User: An arginine stands just before a pair of glycines in the DUF4375 domain-containing protein from Stenotrophomonas, and a minibinder is modelled against that site.

Target: MQDQRYFAINALINDVYRGGLDAYFQNSAGGYIAEALAGLGEMQQLDVRDIVLAAQQLLFGNEAMEDHHAQRRLQIYRADGYLDDEVETALDALDGRFYALVDDGQLEELLKAYAERHRLYAAF

Starting binder: MDIIKRYEIVEEKFKDGRSNPEEVKRIYREGSRKMIVSEDPEKAYEELKEFVKENKDNEIAKDVARFLIKQTGSDKQFEEIMEILK

Backbone model:
Amino acid sequence: MQDQRYFAINALINDVYRGGLDAYFQNSAGGYIAEALAGLGEMQQLDVRDIVLAAQQLLFGNEAMEDHHAQRRLQIYRADGYLDDEVETALDALDGRFYALVDDGQLEELLKAYAERHRLYAAF
Amino acid sequence: MDIIKRYEIVEEKFKDGRSNPEEVKRIYREGSRKMIVSEDPEKAYEELKEFVKENKDNEIAKDVARFLIKQTGSDKQFEEIMEILK
């Protein structure tokens, strides 16, 4: 439980920071969104959680996210491989908000404390 | 190998950050488009893998490798990319 929440948030940070929110949702770690949202709520990181929820709504609307990453890619992008222009603009704004919240390192420090508190790493 | 372990290996291997998130986003979106427009996703994978192999010291190729590894559910493909980067 806590191991999956730690993984899900760590992967969210790394995937979004290194590819944007659309990358996260089409990556294998995007299948752990429920764990990421729960962990962000547990850690009281509601602004980050709300960005992820907004991106999910933007990219998938009322469709259920497919389990397989390749199928999620087909839900996100048009058949020509591009995002709709309005979707891309809104998504890039969400990415910018995510970067602004994560760039000071506070979320990453909270995640380290979470891992230590729940003994998810060997403490050295 | 489960996905948690794969991500741990990948993040340790590629822990050096890039200085420009917008460039990384562009690379990722170009990789995604290639996978979508290809008639054969396996052929698209092989083409990107050959790019990584030919350019393995290039920072762009490292980002393409990360893209491929995080897109695969296959231990075979994961191990192929990790062997190239050895």

What does the binder touch?

Advisor: Its first, second and fourth helices meet the target around that arginine, R18. Every structure and binding outcome here is a computed prediction, not a measurement.

User: The first round substitutes Q71N in the binder's fourth helix. What happens?

Advisor: Q71 hydrogen-bonds to target Q26, N27, H69 and R73. Predicted binding is unchanged, so the start remains the working design. The shorter amide keeps the bonds to N27 and R73, suggesting the others are dispensable.

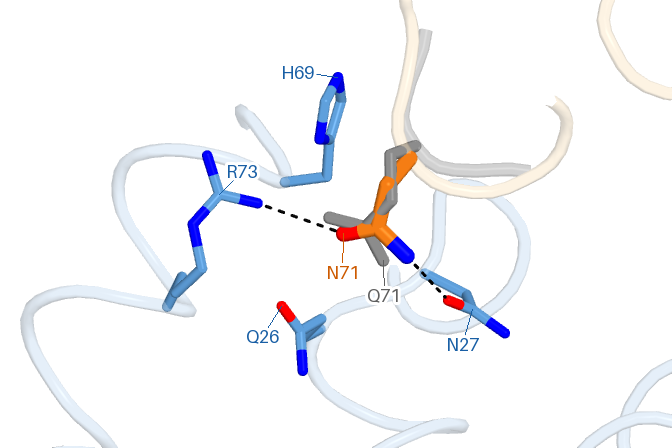
Q71N with target Q26, N27, H69 and R73; the old side chain is gray, the new one orange and the target blue. Throughout, dashed lines are the polar contacts of just the one model drawn; a bond that most other predictions lack is treated as absent in the text.

User: What about Y28F, in the second helix?

Advisor: Y28 rests against target G19 and A23. The substitution is neutral in silico and is not kept. Phenylalanine preserves that packing and adds target R18 and Q26, so the hydroxyl seems unnecessary.

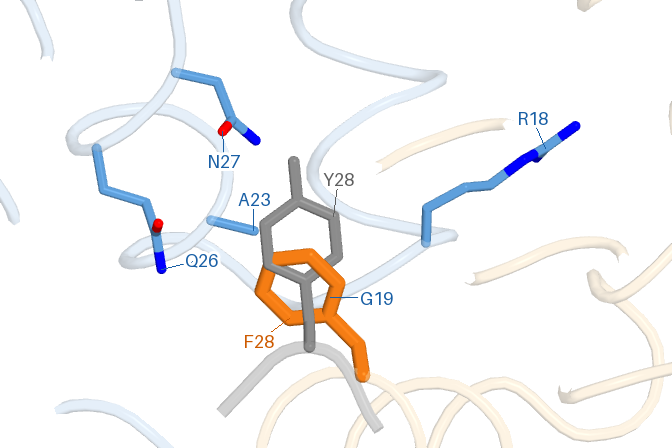
Y28F with target R18, G19, A23 and Q26.

User: And E11N, in the first helix?

Advisor: E11 touches target N14 and sits near the like-charged D15. The modelled interface holds level, and E11 stays. Asparagine removes the charge but only grazes target N10 and N14, perhaps trading repulsion for lost contact.

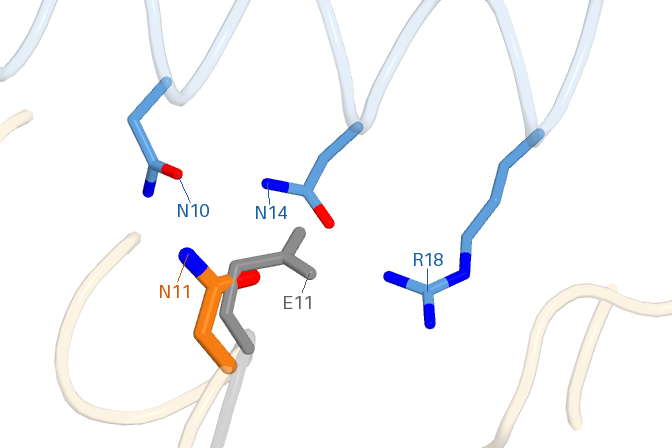
E11N with target N10, N14 and R18.

User: What does K25L do in the second helix?

Advisor: K25 lies across target G19 and G20 and forms salt bridges with D92 and D95. The predicted loss is large. No reliable pose emerges, probably because leucine cannot pair with those aspartates.

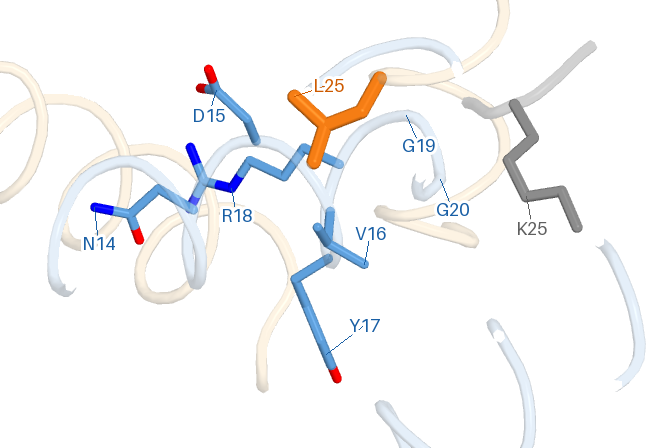
K25L, overlaid on the earlier pose, with target R18, G19 and G20.

User: How does Q71K fare?

Advisor: It replaces the glutamine bonded to target Q26, N27, H69 and R73. Predicted binding stays about the same, and Q71 is retained. Lysine merely brushes target N27, so this polar network appears to contribute little.

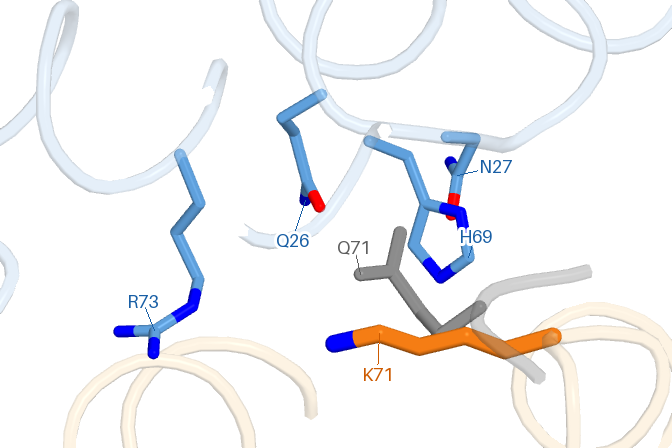
Q71K with target Q26, N27, H69 and R73.

User: What about Y7W, in the first helix?

Advisor: Y7 nestles among target F7, A11, D15 and A29, hydrogen-bonding to D15. The variant underperforms in silico. Tryptophan reaches target Y32 but loses D15, which suggests that a bigger ring cannot make up for the hydroxyl.

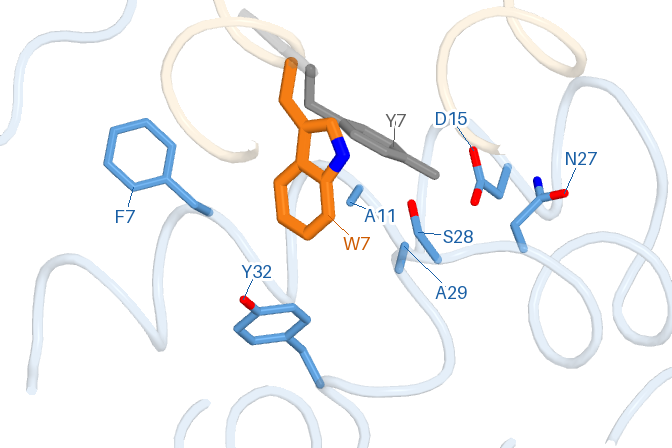
Y7W with target F7, A11, D15, A29 and Y32.

User: And K25D?

Advisor: This swaps out the lysine paired with target D92 and D95. It is predicted to impair binding severely. The model finds no dependable pose; a short, negative side chain is presumably ill suited to that acidic patch.

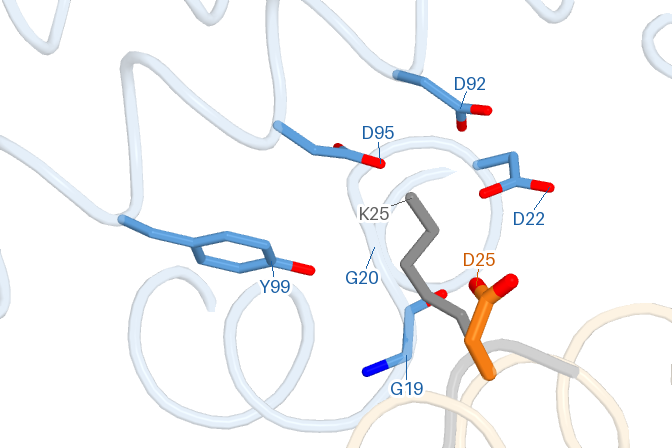
K25D, overlaid on the earlier pose, with target G19, G20, D92 and D95.

User: What happens with R33T, further along the second helix?

Advisor: R33 leans on G81 and Y82 in a target loop. The modelled interface deteriorates sharply. The binder's placement becomes uncertain, possibly because threonine is too short to reach the loop.

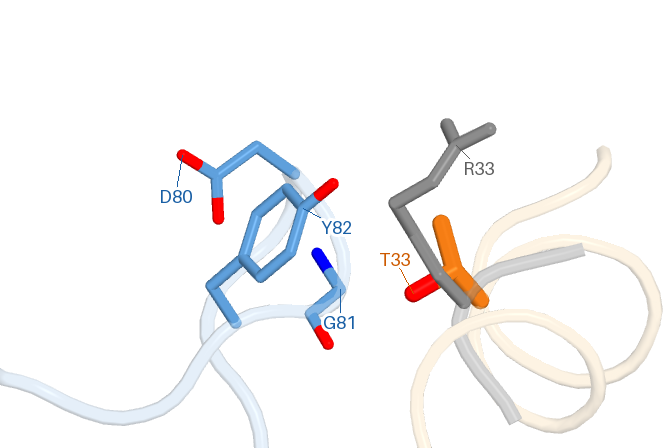
R33T with target D80, G81 and Y82.

User: And V24S, in the same helix?

Advisor: V24 sits against target R18. The substitution brings a predicted gain and enters the working design. Serine keeps the contact and hydrogen-bonds to that arginine's backbone, as the backbone of binder K25 now does too. A small polar side chain probably lets the helix settle against the target's exposed backbone.

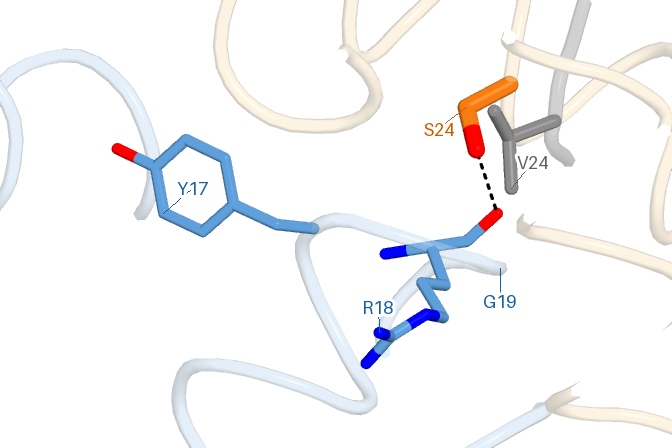
V24S with target Y17, R18 and G19.

User: What does F67M do in the fourth helix?

Advisor: In the working design, F67 contacts target D15 and R18. The variant outperforms it in silico, so M67 is carried forward with S24. Methionine touches the same residues, while binder K70 gains a salt bridge to target D15 and binder Y7 a hydrogen bond to the backbone of target A29. A flexible chain may leave its neighbours more room than a rigid ring.

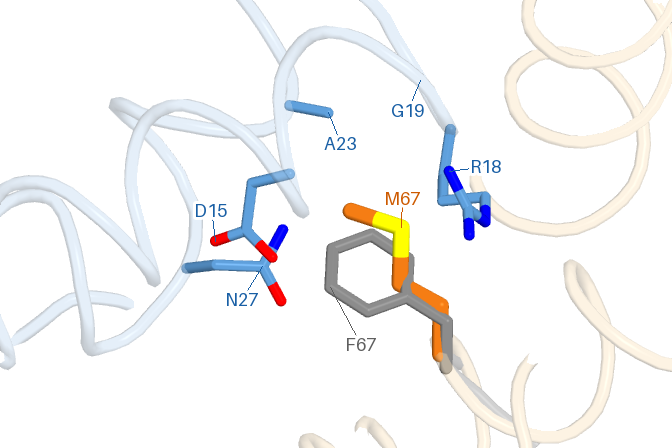
F67M with target D15 and R18.

User: How does Y7W fare in this background?

Advisor: Y7 now hydrogen-bonds to both target D15 and the A29 backbone. Tryptophan is predicted to weaken binding. It touches target F7, N10 and A11 but makes neither bond, again pointing to the hydroxyl.

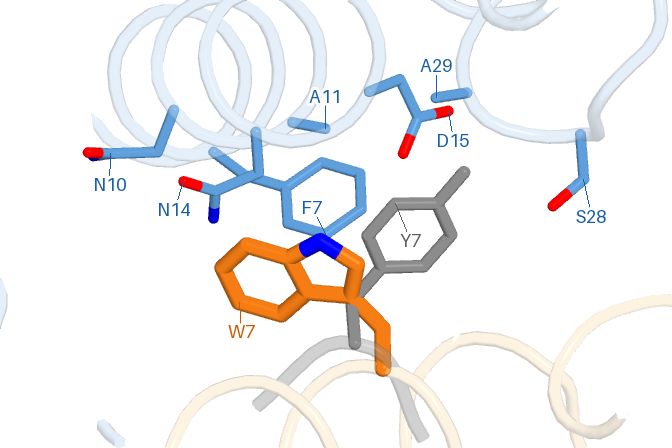
Y7W with target F7, N10, A11, D15 and A29.

User: What about S32K, in the second helix?

Advisor: S32 hydrogen-bonds to target Q26. The result is a predicted loss. Lysine stretches to target Y77 and the G81 backbone instead, and binder Y28 shifts its hydrogen bond from target N27 to Q26. The short original link may simply fit better.

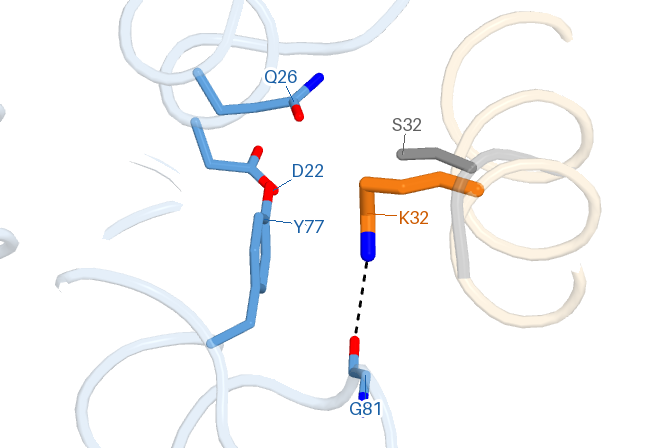
S32K with target Q26, Y77 and G81.

User: And K25I?

Advisor: K25 still bridges to target D92 and D95, with its backbone bonded to target R18. Isoleucine is predicted to weaken binding drastically. As with leucine and aspartate, no credible pose remains, implying a need for a long, positive side chain.

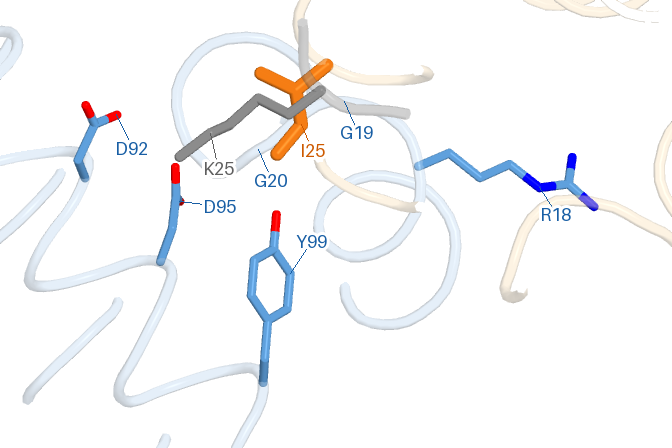
K25I with target R18, G19, G20, D92 and D95.

User: What does D63S do in the fourth helix?

Advisor: D63 only skims target R18. The modelled interface deteriorates. Serine does hydrogen-bond to that arginine, but binder Y7 loses its bond to target A29. Removing a negative charge near the arginine may also cost more than the new bond repays.

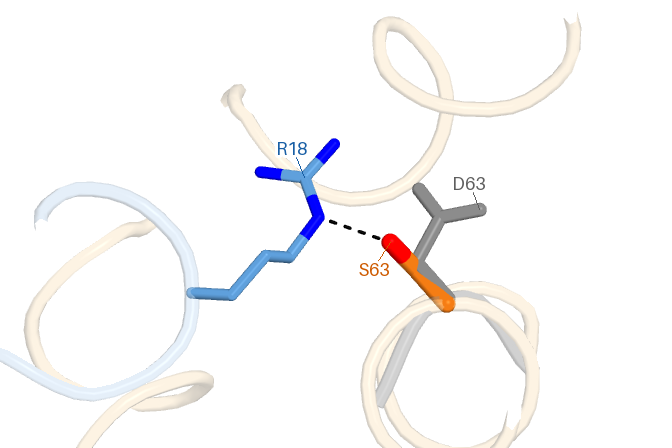
D63S with target R18.

User: How about Y7K?

Advisor: It replaces the ring that lies against target F7 and A11 and bonds to D15 and A29. This is predicted to impair binding. Lysine finds no lasting contact, even with acidic D15 nearby, so charge seems a poor stand-in for tyrosine's packing and hydrogen bonds.

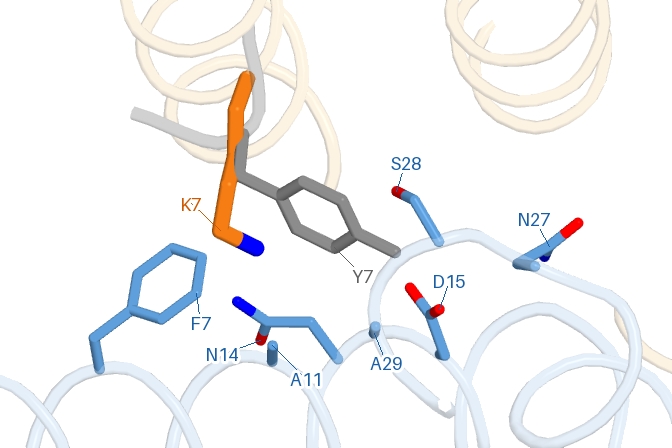
Y7K with target F7, A11, D15 and A29.

User: What about R18Y, in the binder's own loop?

Advisor: Binder R18 rests on target Y17 and forms salt bridges with target D103 and E108. The variant underperforms in silico. Tyrosine keeps the Y17 contact and hydrogen-bonds to target N14, but forfeits the salt bridges, the likely cause.

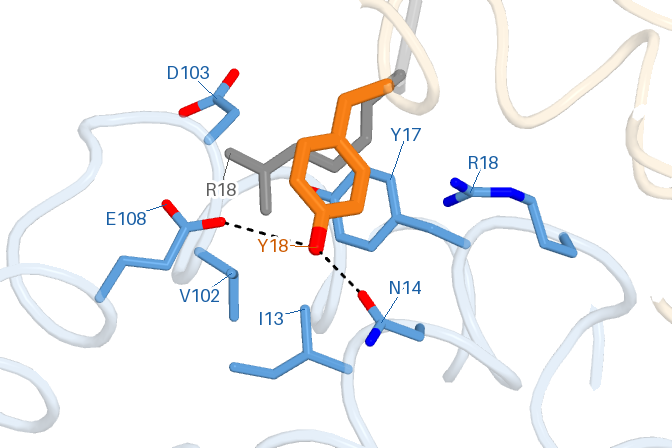
Binder R18Y with target N14, Y17, D103 and E108.

User: And R33K?

Advisor: R33 lies against target G81 and Y82 and by now hydrogen-bonds to Y82. There is a predicted loss, milder than with threonine. Lysine keeps these contacts, so they don't explain the result, though arginine's broad, flat tip may cover the loop better.

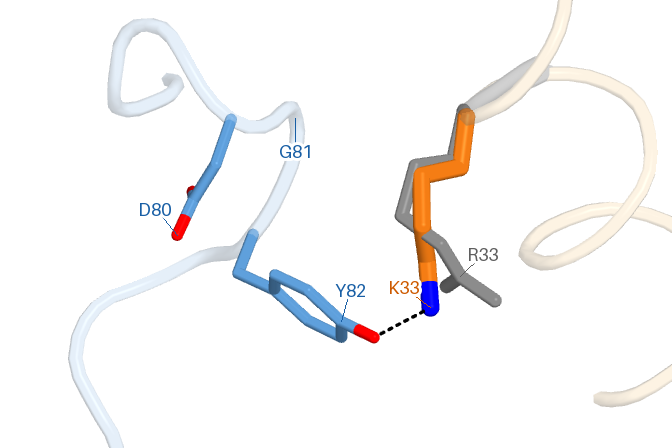
R33K with target D80, G81 and Y82.

User: Which design is best overall?

Advisor: The working design with V24S and F67M, which shows a large predicted gain over the start.

Final binder: MDIIKRYEIVEEKFKDGRSNPEESKRIYREGSRKMIVSEDPEKAYEELKEFVKENKDNEIAKDVARMLIKQTGSDKQFEEIMEILK

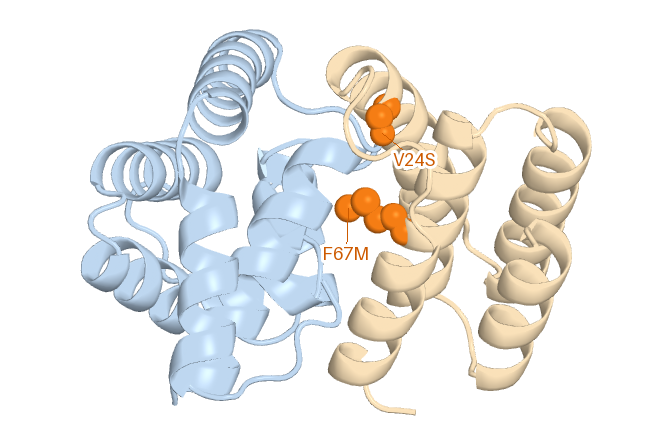
The final complex, with the target pale blue, the binder pale orange and the substituted side chains as orange spheres.

User: What does this target want from a binder?

Advisor: The predictions favor long, positive side chains at three binder positions: K25 facing target D92 and D95, R33 on the loop at target G81 and Y82, and R18 reaching target D103 and E108. They also favor tyrosine at binder position 7, packed by target F7 and bonded to D15 and A29.

Around the target's R18, the model prefers a small hydroxyl side chain at binder position 24, flexible methionine at 67 and aspartate at 63. Serine at 32 suits target Q26, while binder positions 11, 28 and 71 tolerate the substitutions tried.

Above all, the predictions argue against hydrophobic or acidic residues at binder position 25 and against threonine at 33. Smaller predicted penalties come with tryptophan or lysine at 7, tyrosine at 18, lysine at 32 or 33, and serine at 63.